Mutating a nanobody against an Actinomycetota antibiotic biosynthesis monooxygenase

The target is an antibiotic biosynthesis monooxygenase from an Actinomycetota bacterium, possibly one domain of the protein: MIVEHALFTIRAGSEADFEAAFEQARLVIATSQGFGSLNLSRCIETPEQYLLLVEWDTLEDHTVGFRESELFVEWRRILSPYFDSLPEVTHFTPLTRS

The starting design is a 116-residue nanobody: QVQLQESGGGLVQPGGSLRLSCAASGDISSIYAMGWYRQSPGKQRELVATIKRNGKADHVYSVKGRFTISRENAKNAWYLQMNSLKPEDTGVYYCHAVSRSGKQSWGQGTQVTVSS

Structure prediction before any mutation:
Amino acid sequence: MIVEHALFTIRAGSEADFEAAFEQARLVIATSQGFGSLNLSRCIETPEQYLLLVEWDTLEDHTVGFRESELFVEWRRILSPYFDSLPEVTHFTPLTRS
Amino acid sequence: QVQLQESGGGLVQPGGSLRLSCAASGDISSIYAMGWYRQSPGKQRELVATIKRNGKADHVYSVKGRFTISRENAKNAWYLQMNSLKPEDTGVYYCHAVSRSGKQSWGQGTQVTVSS
Repeated sequence: MIVEHALFTIRAGSEADFEAAFEQARLVIATSQGFGSLNLSRCIETPEQYLLLVEWDTLEDHTVGFRESELFVEWRRILSPYFDSLPEVTHFTPLTRS
Repeated sequence: QVQLQESGGGLVQPGGSLRLSCAASGDISSIYAMGWYRQSPGKQRELVATIKRNGKADHVYSVKGRFTISRENAKNAWYLQMNSLKPEDTGVYYCHAVSRSGKQSWGQGTQVTVSS
């Protein structure tokens, strides 16, 4: 299991519309094989920024299975109208904390 | 390839109910997830409900509590029970399927009209 970290910067004034569009987008990504869960959070300090964390079974489930699929085309159709810039995407291996 | 056929649309008064059905044929073993899109006049299509092979269902907030997606594996079919219908629910409803590789398929659509 890995964690996708995606940072979105949304055009000023489009935040509410982006959040509404994300309701569809979350259903789309959830139909991708290997999808585990997601959490979308709005940055307090910079309210046009949003953090998306997604749990995937494997890195390739995200980078190949989803990103190279028709689902990713649909994902971008729904969300890209609201982006101010390209999302910044990285991936993490979860570690135990105490 | 997967072929999808919808049925159950029609004209209904506000507060009424309809049940949409989708029958799948062809390469049905490839289907990983199923769902329903709708397209209101003058708007882009929107995904409103999904259900996975494992039975996990999800709905957009605007229809939650009113619409229920379900599946019948033995018939390769899934359904959308629509209760408490509002004029805003008017549109063409498309059944939808997603393969394990993320390929999408849609039916031809069935009209739902909610008006007094």

Numbering is sequential along each chain, not by an antibody scheme. Structures and binding changes alike are computed, with a prediction model scoring each variant's interface, and nothing is measured.

The nanobody lies against a mostly helical surface. Its CDR2 and framework L47 cover the target's helix from E23 to T31, and CDR1 reaches that helix's end and the loop at Q33. CDR3 meets the target's E70 and L71, while framework Y37, Q44 and R45 make polar contacts with the target's E74 or R77. This is the first working design, and each candidate is built on and compared with the working design of the moment.

1. Y32N/K52A. In the binder, Y32 rests on the target's T31 and Q33, and K52 hydrogen-bonds to the target's A30 backbone. The candidate is inferior by the score. N32 finds the T31 backbone, but A52 has no stable contact, and the binder's R45 loses its salt bridge to the target's E74. Shortening both side chains may leave the helix end poorly covered.

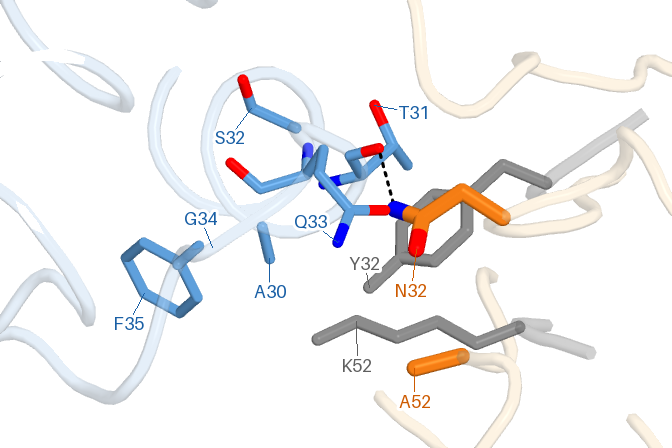
Y32N/K52A near target residues A30 to F35, with old side chains gray, new ones orange and the target's residues blue. Throughout, dashed lines are the polar contacts of just the one model drawn; the discussion ignores those that don't recur across predictions.

2. A33T. The small CDR1 alanine sits against the target's T31. The mutation is predicted to impair binding severely, and the model cannot place the nanobody reliably. There is probably too little room here for a branched side chain.

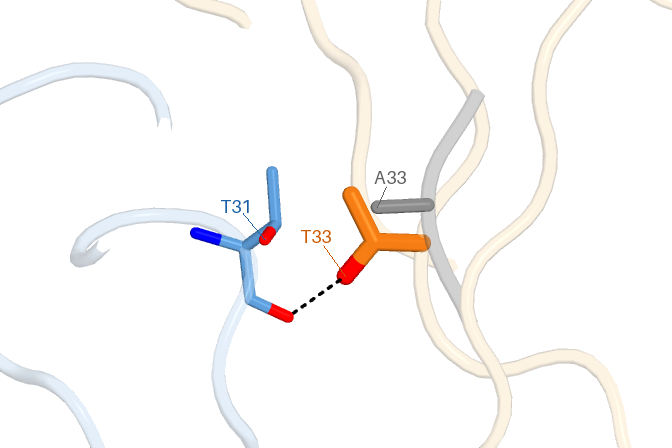
A33T beside the target's T31.

3. T50F/R100F. T50 in CDR2 contacts the target's L27 and T31, while R100 in CDR3 only grazes the target's Q33. The pair is predicted to improve binding and enters the working design. F50 extends the contact to A30 and F100 lies against Q33, although the binder's Y37 and R45 let go of the target's E74. The rings likely bury more surface, but their shares cannot be separated here.

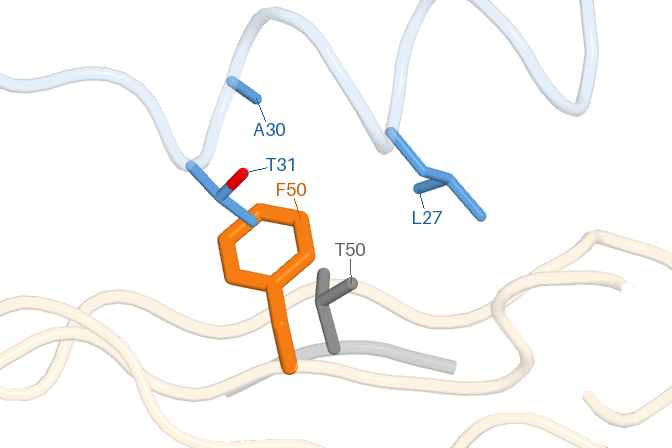
T50F with the target's L27, A30 and T31.

4. D58N/H59N. The binder's D58 forms a salt bridge with the target's R26 and touches L27, and the H59 backbone also bonds to R26. By the score, this candidate is far inferior. Both asparagines merely brush L27, and the bonds to R26 are gone. A neutral amide cannot replace aspartate's charge, which may explain part of the drop.

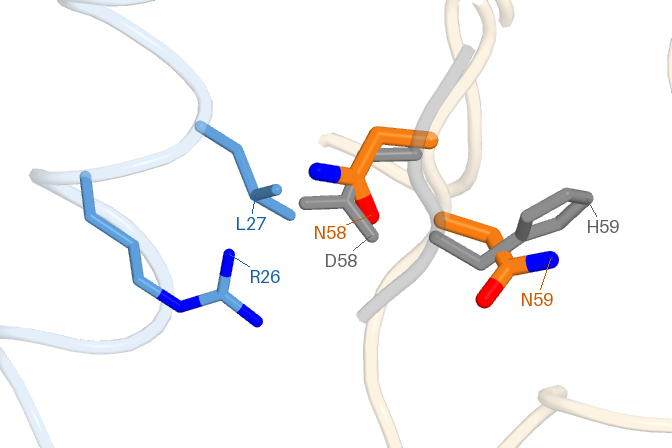
D58N/H59N with the target's R26 and L27.

5. Q104F. Q104 in CDR3 touches the target's L71 and bonds through its backbone to the target's E70. The candidate is superior by the score and becomes the working design. F104 keeps that bond and spreads across E70, L71 and E74. The binder's Y37 and R45 regain E74, though CDR1 slips off the target's T31. The ring plausibly suits the leucine and the nonpolar stems of the glutamates.

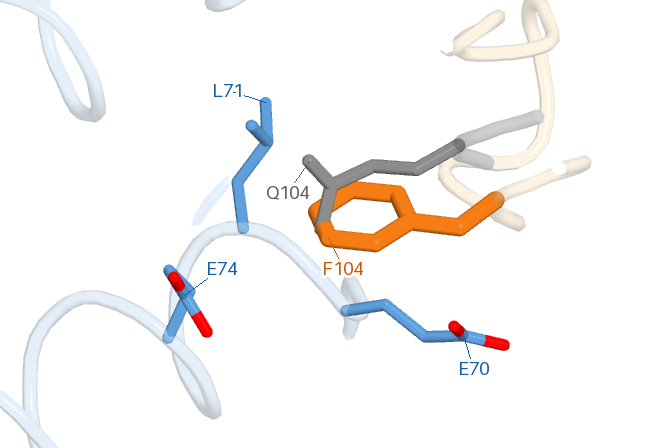
Q104F with the target's E70, L71 and E74.

6. V98Y/G102Y/F104L. In CDR3, V98 touches the target's L71, G102 pairs backbone to backbone with the target's E70, and F104 covers E70, L71 and E74. Together the mutations are predicted to impair binding. Y98 adds the target's T31 and E70, but Y102 has no lasting contact, L104 only skims E70, and the binder's R45 loses its bonds. The gains at 98 apparently cannot offset these losses.

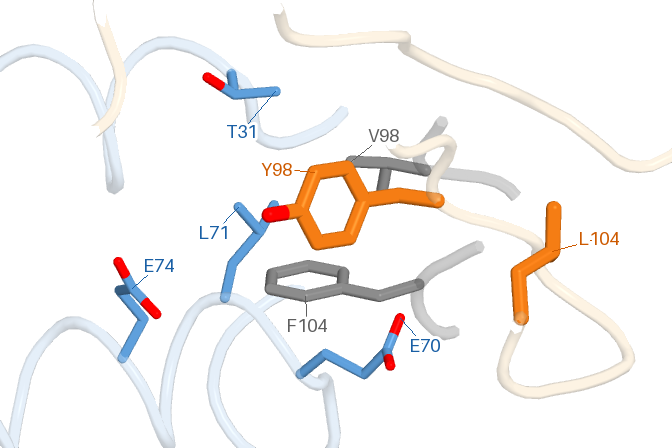
V98Y and F104L with the target's T31, E70, L71 and E74.

7. G102N. The binder's glycine meets the target's E70 through its backbone alone. Asparagine here is inferior by the score. It hydrogen-bonds to the target's S32 and the backbones of Q33 and G65, and touches L71, but the E70 pairing disappears. That pairing may need a loop shape that glycine adopts most easily.

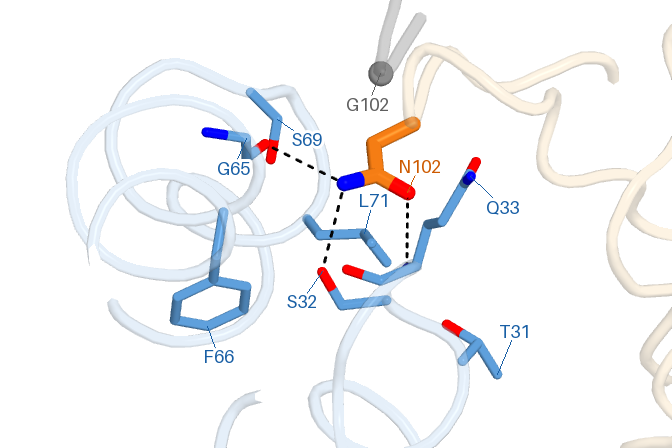
G102N among the target's S32, Q33, G65 and L71.

8. F50M/D58N/K103R. The binder's F50 covers the target's L27, A30 and T31, D58 pairs with the target's R26, and K103 hardly reaches the target's E70. The prediction is impaired binding. M50 misses A30, N58 touches L27 with no salt bridge, and R103 stays peripheral. Either lost contact could be responsible.

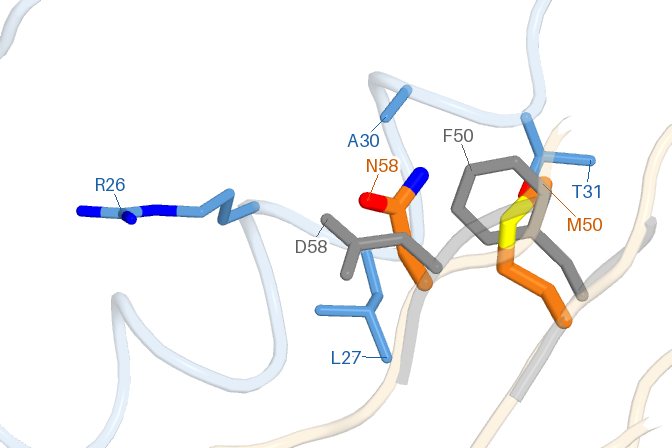
F50M and D58N with the target's R26, L27, A30 and T31.

9. F50L/F100Y/G102P. These binder positions hold the ring over the target's L27, A30 and T31, the ring on the target's Q33, and the backbone bond to the target's E70. The candidate is far inferior by the score, with no trustworthy placement. Proline restricts the loop and lacks a backbone NH, but no contacts are available to single out a cause.

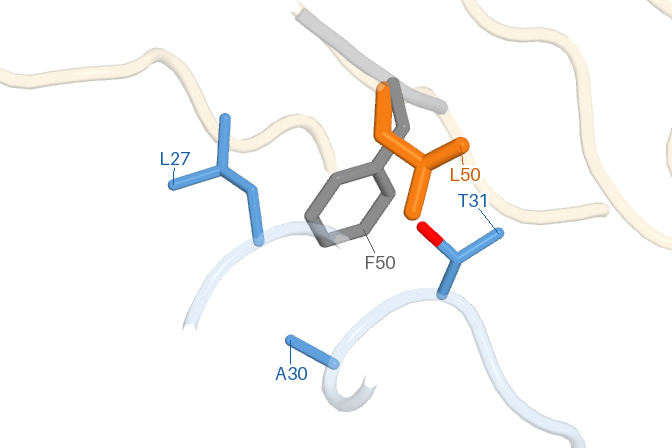
F50L, laid onto the earlier design's pose, with the target's L27, A30 and T31.

10. Y32F. The CDR1 tyrosine now leans on the target's Q33. Removing its hydroxyl leaves predicted binding essentially unchanged, and Y32 stays. F32 contacts the target's S32 and Q33, suggesting that the hydroxyl contributes little.

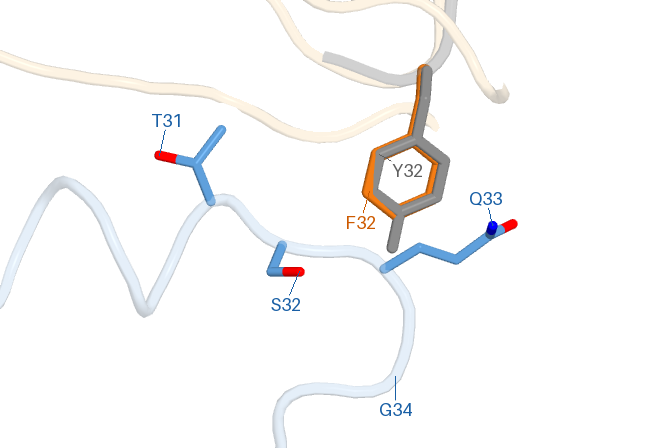
Y32F beside target residues T31 to G34.

11. F50L. The binder's F50 spans the target's L27, A30 and T31. On its own, this mutation is predicted to impair binding sharply. L50 keeps L27 and T31 but falls short of A30, and the binder's K52 loses a bond to the target's S32 backbone. Hydrophobicity alone seems insufficient without the ring's reach and flat face.

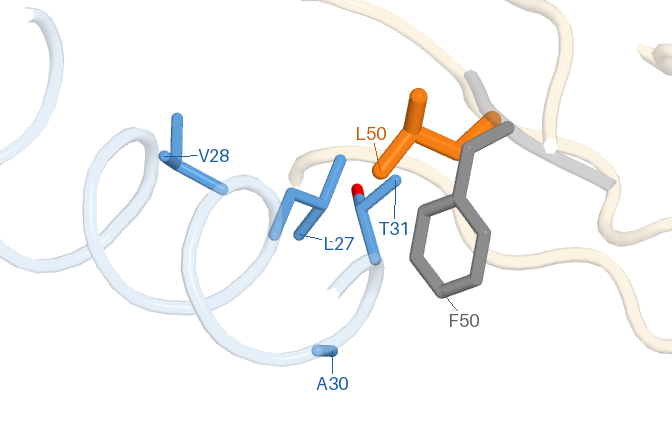
F50L with the target's L27, V28, A30 and T31.

12. Y32R/D58S/F104L. The binder's Y32 touches the target's Q33, D58 pairs with the target's R26, and F104 lies over the target's E70, L71 and E74. The score ranks the candidate as far inferior. R32 gains bonds to the target's T31 and S32 backbones, but S58 gives up the salt bridge, the binder's H59 also releases R26, and L104 misses E74. Those losses likely outweigh the new hydrogen bonds.

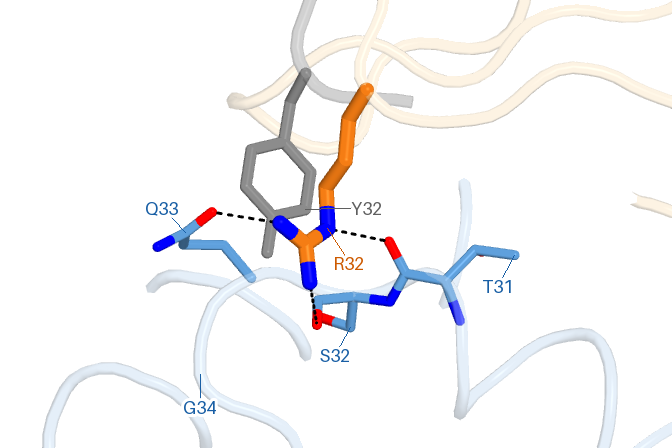
Y32R beside target residues T31 to G34.

13. K52L/H59W/F104M. The binder's K52 touches the target's T31 and bonds to the A30 and S32 backbones, H59 holds the target's R26 by its backbone, and F104 covers the target's E70, L71 and E74. Binding is predicted to improve, and all three mutations join the working design. L52 only brushes A30 and T31, while W59 and M104 keep their predecessors' contacts. The binder's Y32 and A33 return to T31, so CDR1 may be seated better, but the contacts do not show which mutation helps.

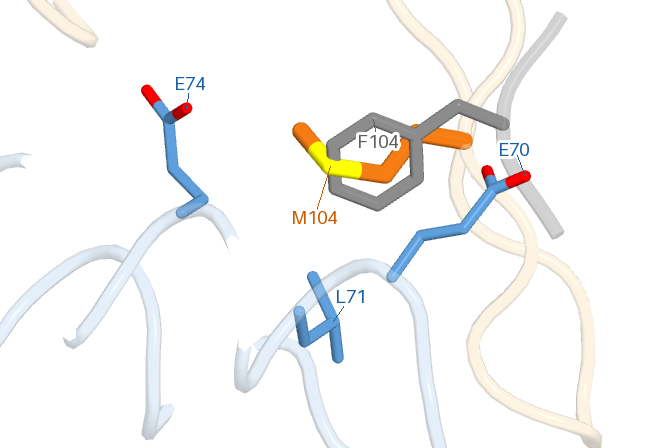
F104M with the target's E70, L71 and E74.

14. V98I/G102L/K103F. In CDR3, V98 contacts the target's T31 and L71, G102 bonds to the target's E70, and K103 grazes E70. A large impairment of binding is predicted. I98 keeps only L71, L102 trades the E70 bond for contact with the target's G65, and F103 has no stable partner. The binder's Y37 also leaves the target's E74. The bulkier loop probably seats differently.

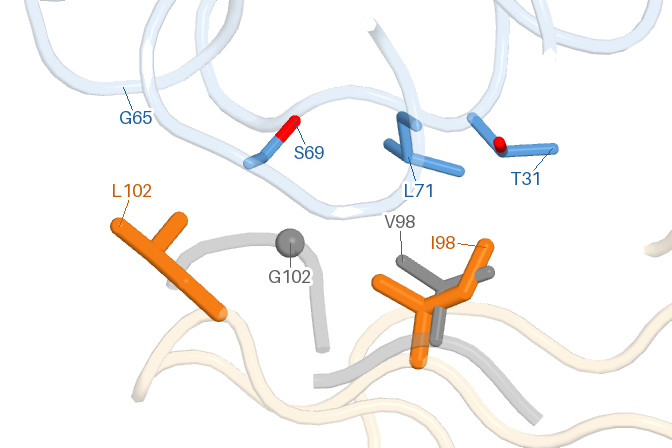
V98I and G102L with the target's T31, G65, S69 and L71.

15. L52I/D58G/V98D. The binder's L52 lightly meets the target's A30 and T31, D58 engages the target's R26 and L27, and V98 sits on the target's T31 and L71. This combination is far inferior by the score and yields no dependable complex. Removing the salt bridge and placing a charge beside L71 are both plausible causes.

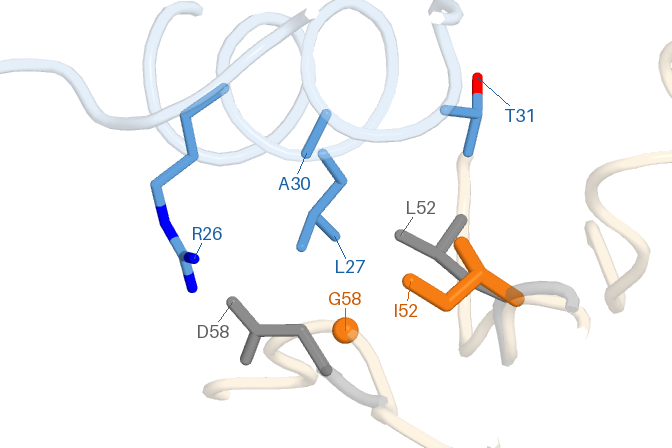
L52I and D58G, laid onto the earlier design's pose, with the target's R26, L27, A30 and T31.

16. L52W. The CDR2 leucine is only just in contact with the target's A30 and T31. Tryptophan is predicted to impair binding greatly. W52 rests on A30 and bonds to its backbone, so the contacts do not explain the result. Its bulk may be hard to accommodate at the helix end.

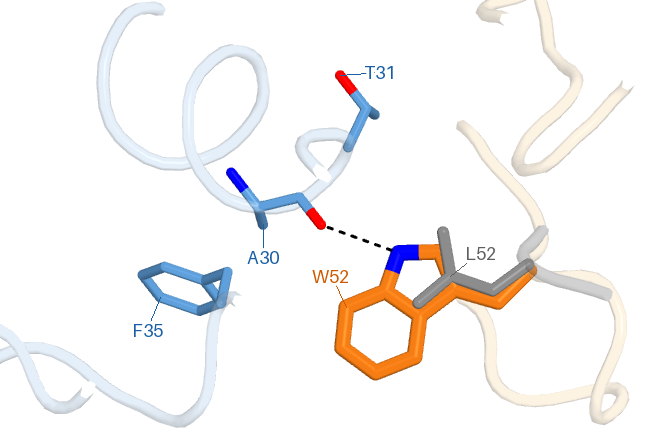
L52W with the target's A30, T31 and F35.

17. Y32A/F50V/V98I. The binder's Y32 covers the target's T31 to Q33, F50 covers the target's L27, A30 and T31, and V98 touches the target's T31 and L71. By the score, the candidate is far inferior. A32 scarcely reaches Q33 and V50 misses A30, while I98 keeps valine's contacts. Losing the rings is the likelier cause, in line with F50L alone.

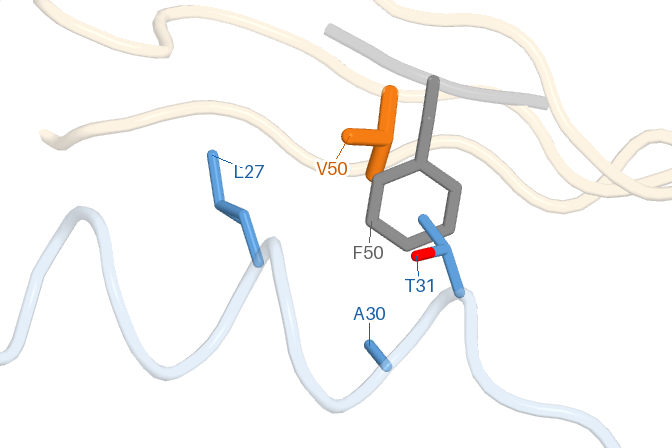
F50V with the target's L27, A30 and T31.

The best design is candidate 13, which carries T50F/K52L/H59W/R100F/Q104M. It is far superior to the start by the score, and its interface is modelled with confidence: QVQLQESGGGLVQPGGSLRLSCAASGDISSIYAMGWYRQSPGKQRELVAFILRNGKADWVYSVKGRFTISRENAKNAWYLQMNSLKPEDTGVYYCHAVSFSGKMSWGQGTQVTVSS

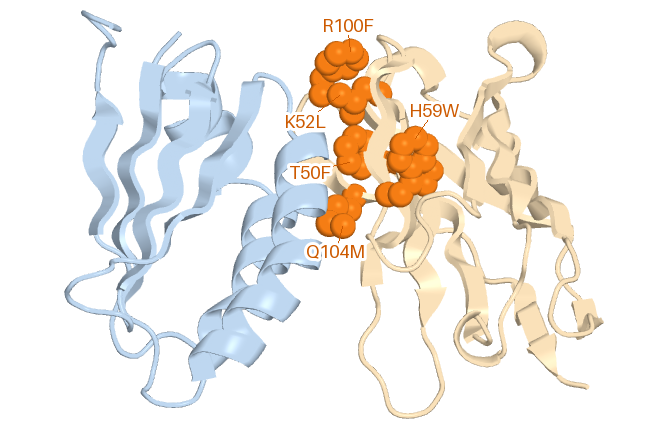
The whole final complex, with the target pale blue, the binder pale orange and the side chains that differ from the start as orange spheres.

The predictions favor a binder that covers the target's L27, A30 and T31 with phenylalanine at 50, and its E70, L71 and E74 with phenylalanine or methionine at 104. They favor keeping binder D58 opposite the target's R26, though it is only ever replaced alongside other mutations. The binder's unmutated framework completes the interface, with L47 on the target's L27 and V28, and Y37, Q44 and R45 at E74 and R77.

Near the target's T31 to Q33, the favored binder has tyrosine or phenylalanine at 32, alanine at 33 and valine at 98. Glycine at 102 preserves the backbone bond to the target's E70. Binder L52, W59 and F100 are supported only as parts of combinations. The changes to avoid, by these predictions, are threonine at 33, a smaller aliphatic residue at 50, tryptophan at 52 and a side chain at 102, even when the replacement brings new hydrogen bonds.